A site built from aromatic rings and exposed backbone poses a double problem for a binder: it has to cover nonpolar surface closely without stranding the polar groups that lose their water in the process. The target here, a nuclear transport factor 2 family protein from Actinomycetes, presents such a site where a helix runs beside strands and loops. The binder is a helical miniprotein of 70 residues. Nothing here has been tested at the bench, and all structures and effects on binding are a model's predictions.

Target sequence: MTNKTVAGTLTALDRLEIQELTTGYGVHHDRRDFASLRECFTPDATYIMHITDGPTFGPHQGPVAIVGQIQAFKESQNDVRRHHISNIQIEPLGDDIASVLSYVLVSASDIDGLAIKTVGTYADTVVRTPAGWRIARKELQLDSTF

Starting binder: QNKKEIKELMKEIEEEIKEIRKGKDEEGIELLQQLEYLYFQLFQLLKSGDHDHDEDKIEKIKKKLKELLQ

Here is the predicted structure of the unmutated complex.
């Protein structure tokens, strides 16, 4: 019997769990579930955000600092936003580590209507921990401000 | 006029952020988050170009920056 997994060093279940981690980040973000959002990250995780033709924010280190920045930027938002995370590409870097590319489209709606607020890409490094897969590095490149 | 003032404030905030990053205490993390938010607001004003409302928003940002740096 072959012992080869479907995806090289990652099993099909690993890939599903990584996909749920990646999309779950957006759900926790949109629901302002900051406890669950912090749990997406390893204790020493980093987060950096680049805005095309604009500023770079970070790197921020650790879940408290990362989610604190996200929370601070949400304080002025008076609309309903959703992170639509898609086009997920998982590349194994080892048995317990992978890179993950994904797209994000952020919709915003209020009494005046619905708009696309910004779009961008996430470049993540995810690692296996005793509690499951977690984000060790997240880099966001936004095409416009938000 | 407003664009020049916005850019000057953004430079001031950049310098403060650099100093905080050289620092060592955890209180700097919260200040960094607030300064990054003010910088973000200024950047959005720079991109919008709405002269009629910029002065009020700029004054609010200046007041908050002064409070943060006391």
């Amino acid at each position: 019997m072959t012992n080869k997994t479907v995806a090289g060093t990652l099993t099909a279940l690993d890939r599903l769990e990584i996909q749920e981690l990646t999309t779950g980040y957006g759900v926790h973000h949109d629901r302002r579930d900051f406890a669950s959002l912090r749990e997406c990250f390893t204790p020493d995780a980093t987060y950096i955000m680049h805005i095309t033709d604009g500023p770079t924010f970070g790197p921020h280190q650790g879940p408290v600092a990362i989610v604190g920045q996200i929370q601070a930027f949400k304080e002025s938002q008076n609309d309903v936003r959703r992170h639509h995370i898609s086009n997920i590409q998982i590349e194994p870097l080892g048995d317990d580590i992978a890179s993950v590319l994904s797209y994000v489209l952020v919709s915003a709606s209020d009494i005046d209507g619905l708009a696309i607020k910004t779009v961008g890409t996430y470049a993540d490094t995810v690692v296996r921990t005793p509690a499951g897969w977690r984000i060790a590095r997240k880099e966001l490149q936004l095409d416009s401000t938000f | 006029q407003n664009k020049k003032e916005i850019k000057e404030l953004m430079k001031e905030i950049e310098e403060e952020i650099k100093e905080i990053r050289k620092g060592k205490d955890e209180e700097g993390i919260e200040l960094l988050q607030q300064l990054e938010y003010l910088y973000f607001q200024l950047f959005q004003l720079l991109k919008s170009g709405d002269h009629d409302h910029d002065e009020d928003k700029i004054e609010k940002i200046k007041k908050k920056l002064k409070e943060l740096l006391q």

The binder meets the target mainly through its second helix. Binder Q33 and Y37 face the target helix that carries A65, G68, A72, F73 and S76. Binder E36 hydrogen-bonds to the target's H60 and G58 backbone, while binder F40 sits among target F57, F73 and F146. Binder Y39 and F43 lie along the target strand around P55. Each variant is made from the incumbent, the best design so far, and judged against it. Replacements always refer to binder residues.

The first variant carries E36D, and predicted binding is weaker. The glutamate rests against target F57 while reaching H60 and the G58 backbone. Aspartate keeps the charge but is one methylene shorter, and the model cannot place this variant with confidence. The likely lesson is that a carboxylate helps only if its side chain can deliver it to its partners.

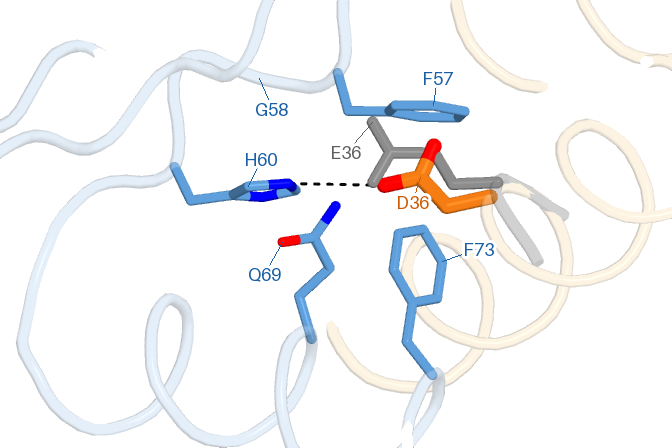
E36D near target F57, G58 and H60, with the old side chain gray, the new one orange and target residues blue. Here and below, any dashes link polar atoms that lie close in one sampled model; the discussion ignores those that don't recur across predictions.

With F40Y, the modelled interaction gets much weaker. The phenylalanine, midway along the second helix, nestles against target F57, F73 and F146, whereas the tyrosine variant has no reliable pose. A hydroxyl at the tip of the ring both lengthens it and demands a hydrogen-bond partner, and this aromatic cluster may offer neither room nor a partner in that direction.

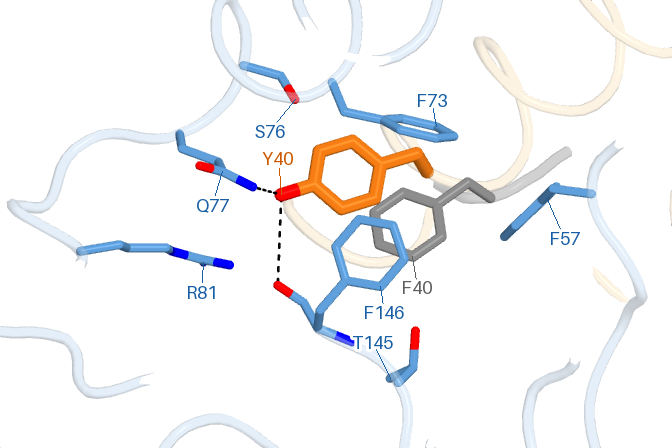
F40Y among target F57, F73, T145 and F146.

I29V, near the start of the same helix, leaves the prediction essentially unchanged. Isoleucine only grazes target A65, and valine settles against it. Exchanging one branched hydrocarbon for another at the rim seems to matter little, and I29 stays.

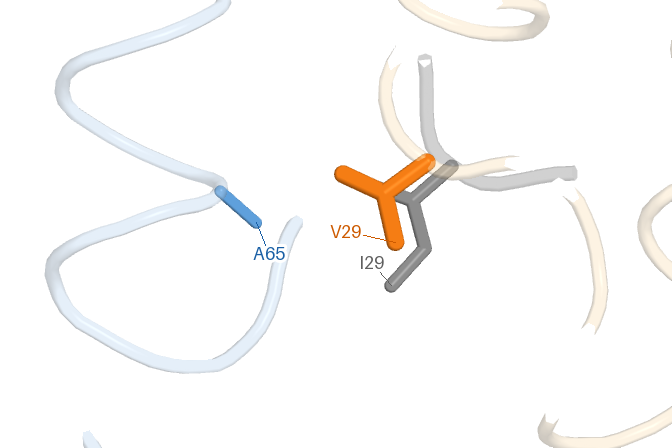
I29V beside target A65.

R21H, in the first helix, also comes out about level. The arginine donates a hydrogen bond to the backbone of target G58, while histidine makes no lasting contact. That bond is apparently dispensable, perhaps because water serves an exposed carbonyl nearly as well. The starting design remains the incumbent.

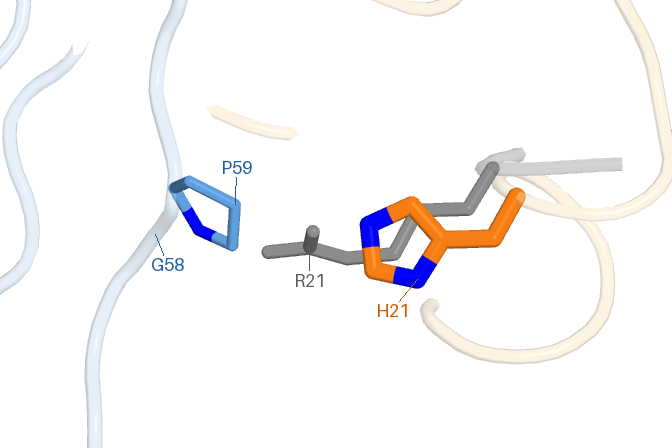
R21H near target G58 and P59.

The variant with Q33F is superior by the score. Glutamine at this second-helix position hydrogen-bonds to the backbone of target A65 and leans on G68. Phenylalanine gives up the bond but spreads across target H60, A65, G68 and Q69. Glycine and alanine leave a shallow patch on a helix, which plausibly suits a flat ring. Binder E36 also gains contact with target F73, and binder F43 with target D53. This variant becomes the incumbent.

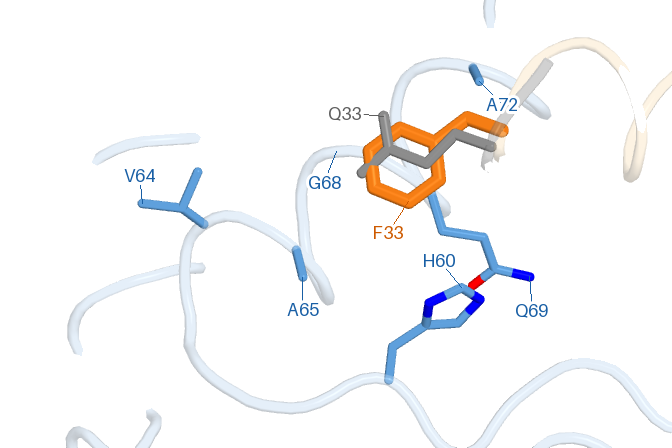
Q33F against target H60, A65, G68 and Q69.

F43D falls far behind in the prediction. Toward the end of the second helix, the phenylalanine covers target I51, D53, G54, P55 and T145. No dependable pose emerges with aspartate. It removes the ring and would put a negative charge near target D53, and either could contribute to the loss.

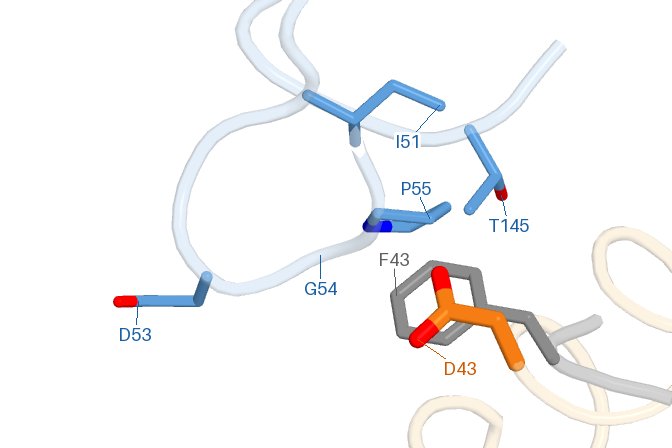
F43D beside target I51, D53, G54, P55 and T145.

The next variant combines R21M, D25S and F40H, and its predicted binding is stronger. At position 21, methionine merely brushes target G58 and P59, much as arginine does in the incumbent. Loop position 25 has no steady contact before or after. At position 40, histidine loses phenylalanine's contact with target I51, keeps F57, F73 and F146, adds T145, and hydrogen-bonds to the F146 backbone. A compact ring with its own polar atoms is an attractive explanation, though the three replacements are not tested separately. All three pass into the new incumbent.

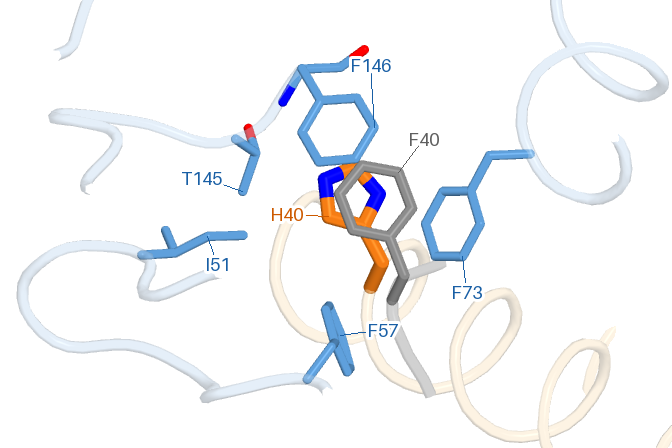
F40H among target I51, F57, F73, T145 and F146.

Together, F33H, E36F and H40I make the modelled interaction far weaker, and no convincing complex forms. Position 33 turns more polar over the target's G68 patch, position 36 loses the carboxylate that bonds to target H60, and position 40 loses both its ring and its means of bonding to target F146. Each is a plausible liability, but their shares cannot be separated.

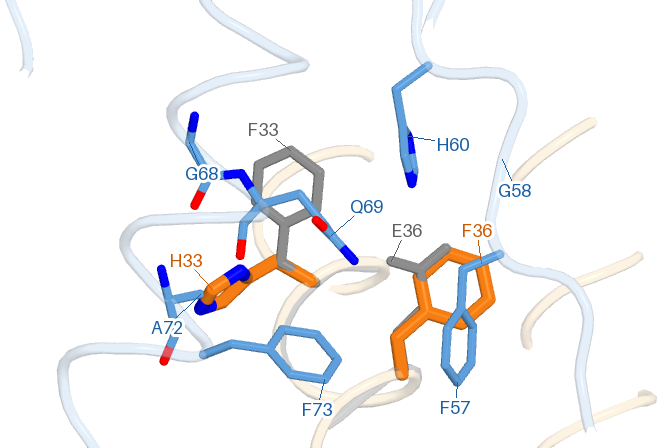
F33H and E36F overlaid on the incumbent's pose, near target F57, H60, G68 and F73.

A variant bearing E36D, F43L and Q44N is markedly inferior by the score. In the incumbent, E36 touches target F57, F73 and H60, F43 covers the stretch from D53 to P55, and both F43 and Q44 meet T145. All three new side chains are smaller, and the binder's placement becomes uncertain. E36D has already cost something alone, so this result says little about leucine or asparagine individually.

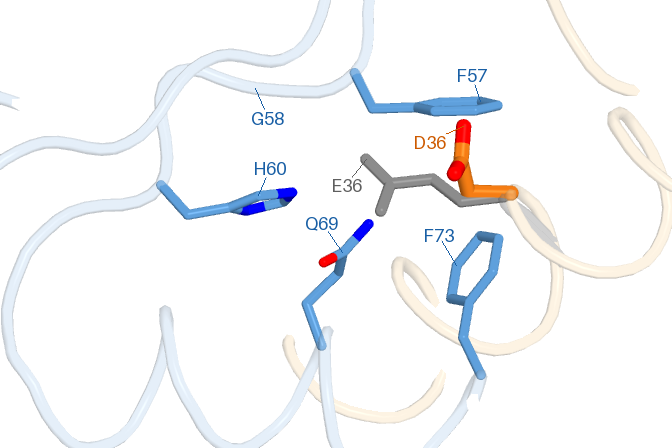
E36D overlaid on the incumbent's pose, near target F57, G58, H60 and F73.

Predicted binding is also much weaker with E36D, Y37L and F43H. Besides shortening the acid, this variant removes the tyrosine that lies on target F73 and S76 and puts a smaller, more polar ring opposite target G54 and P55. Without a trustworthy pose, there are no new contacts to show which replacement matters most.

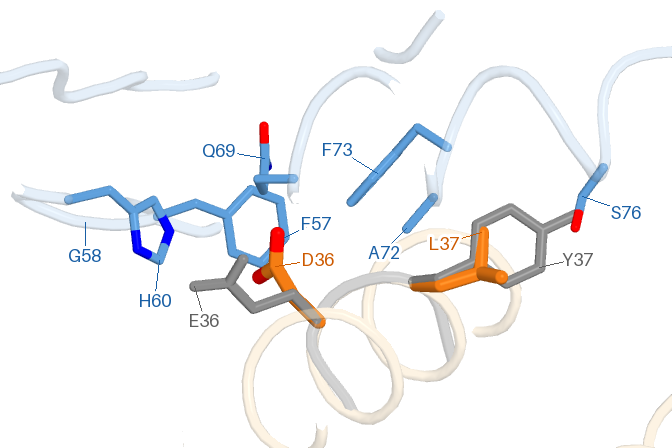
E36D and Y37L overlaid on the incumbent's pose, near target F57, H60, A72, F73 and S76.

F43H on its own comes out far behind in the prediction. Phenylalanine's contacts with target D53, G54, P55 and T145 give way to an unresolved pose. Histidine is aromatic, but it has less surface and costs more to strip of water, which may make it a poor cover for glycine and proline. In this background, the replacement suffices for a large loss.

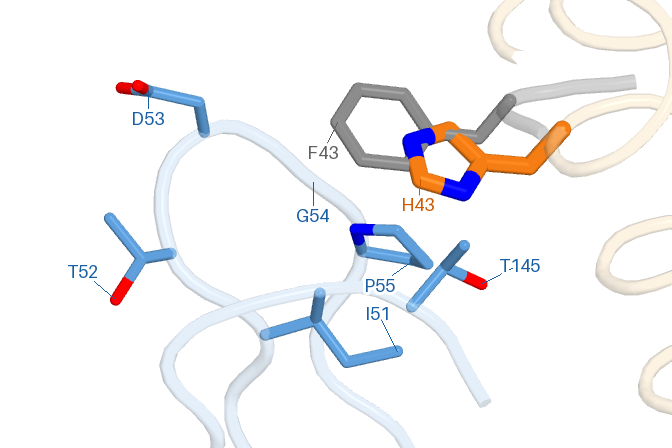
F43H alongside target D53, G54, P55 and T145.

With Y37V, the modelled interaction gets much stronger. The tyrosine lies against F73 and S76 on the target helix, while valine fits against A72 and F73. Binder F43 also loses its contact with target D53. These modest shifts do not explain so large a gain, although a short nonpolar side chain may let the two helices sit together more comfortably. The valine variant takes over as incumbent.

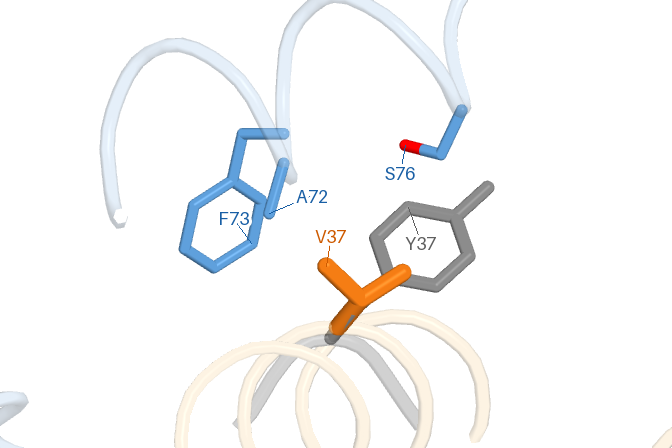
Y37V facing target A72, F73 and S76.

F43H, now alongside V37, gives weaker predicted binding. This time the complex can be read: histidine keeps target G54 and P55 but loses T145. Binder H40 trades its packing on T145 for a hydrogen bond to it, and binder E36 loses contact with target F73. The smaller ring thus seems to unsettle neighboring contacts, and the added bond does not make up for them.

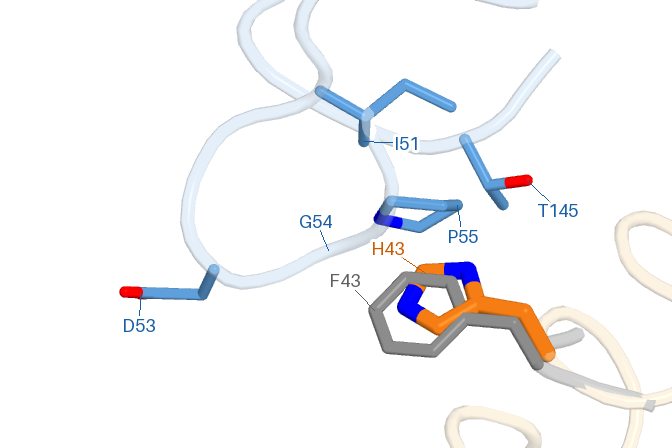
F43H near target I51, G54, P55 and T145.

H53A makes no appreciable difference to the score. Neither histidine nor alanine at this binder loop position has a steady contact with the target, so the interface has little to gain or lose. The replacement is not kept.

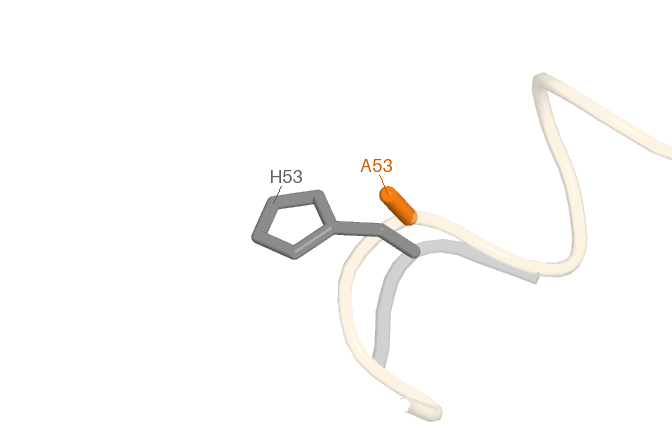
H53A in the binder, with no target residue close enough to be drawn.

The combination of K7L, F43H and S48K is inferior by the score. Binder positions 7 and 48, in the first and second helices, stay clear of the target before and after. Histidine 43 again holds only target G54 and P55, and the same shifts appear at binder E36 and H40, with H40 now also losing its bond to the target F146 backbone. The resemblance to F43H alone points to that replacement as the main cause.

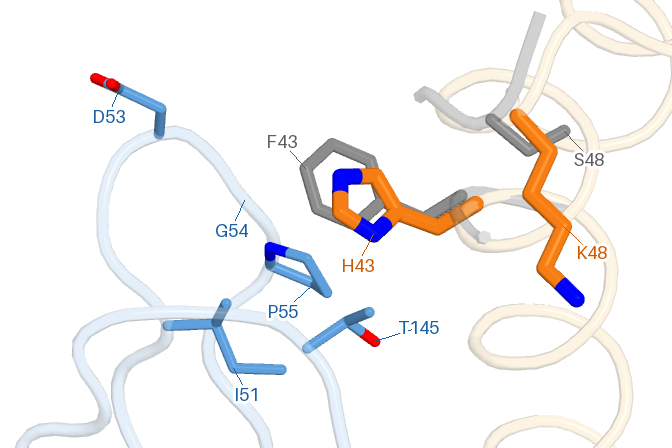
F43H and S48K, with target I51, D53, G54, P55 and T145.

Q1S, F43H and K60Q together likewise weaken the modelled interaction. The binder's N-terminal residue and its position 60, in the third helix, make no lasting target contacts in either form. Histidine 43 lacks the contact with target T145, and binder E36 and H40 change just as in the preceding variant. Replacements away from the interface evidently do not make up for the missing phenylalanine.

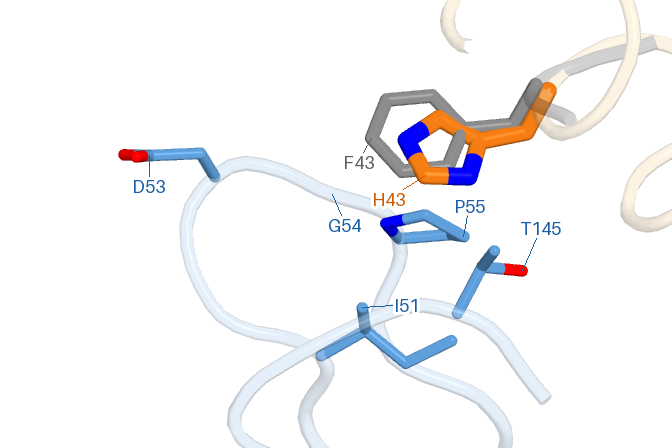
F43H opposite target G54, P55 and T145.

A variant with E36L, Q41N and F43Y lands far behind in the prediction. Leucine 36 retains target F57 but loses F73 and the hydrogen bonds that the incumbent's glutamate makes to H60 and Q69. Binder L32 and F33 also come away from target H60. Asparagine 41 gives up a faint touch on target S76, while tyrosine 43 keeps phenylalanine's contacts and adds target I51. The losses cluster around position 36, making the missing carboxylate the likeliest cause, though E36L is not tested alone.

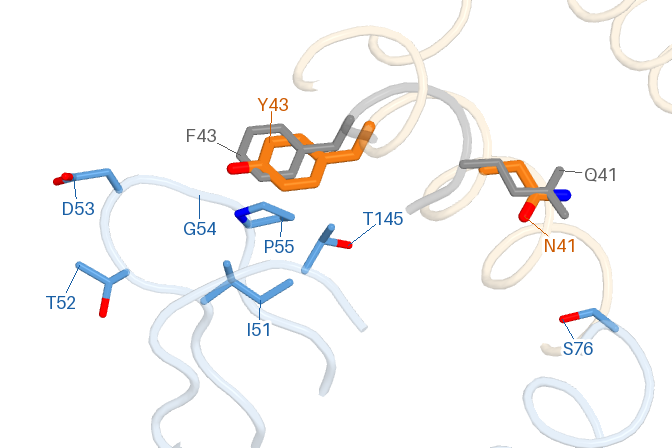
F43Y and Q41N near target I51, G54, P55, S76 and T145.

For H40W, predicted binding is weaker. Tryptophan still meets target F57, F73 and F146, but histidine's packing on T145 and bond to the F146 backbone are exchanged for a hydrogen bond to T145. Binder Q44 also gains a bond to target T145, while binder E36 loses target F73. The larger ring can be accommodated, but apparently with a poorer fit, so H40 stays.

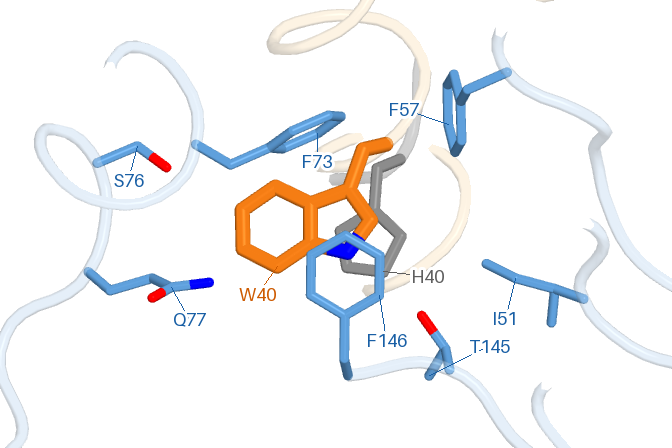
H40W among target F57, F73, T145 and F146.

The best design overall is therefore the incumbent carrying R21M, D25S, Q33F, Y37V and F40H. It is far superior to the start by the score, and its interface is predicted with confidence.

Final binder: QNKKEIKELMKEIEEEIKEIMKGKSEEGIELLFQLEVLYHQLFQLLKSGDHDHDEDKIEKIKKKLKELLQ

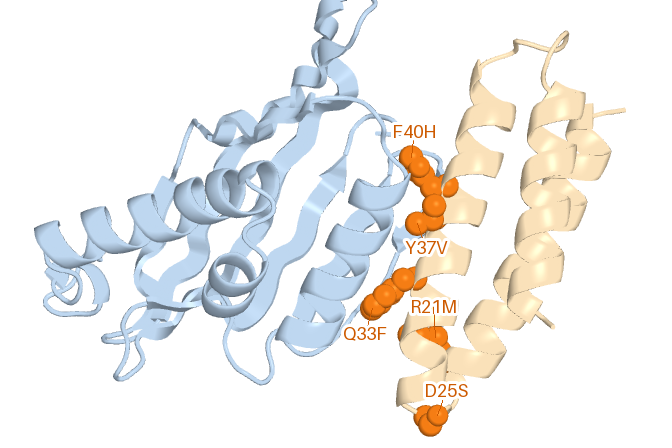
The whole final complex, with the target pale blue, the binder pale orange and the side chains that differ from the start as orange spheres.

The predictions favor a binder that presents one helical face, with side chains matched to each part of the site. Position 33 does well with a nonpolar ring over the target's A65 and G68, and position 37 with a small branched side chain against target A72 and F73. Position 36 favors glutamate, long enough to lie on target F57 and still bond to H60 and Q69. Position 40 favors a compact ring in the target's aromatic cluster, with histidine, which can also bond to the F146 backbone, present in the best design. Position 43 favors phenylalanine across target G54, P55 and T145. Binder L32, Y39 and Q44 complete the face, though none is varied alone.

The predictions argue against shortening the acid at 36 and, less directly, removing it. They also disfavor tyrosine or tryptophan at 40, and aspartate or histidine at 43. The replacements tried singly at the rim or in a distant loop change little. On this modelled surface, an extra hydrogen bond is no guarantee of stronger binding, and polar groups appear to pay only where the surrounding packing is preserved.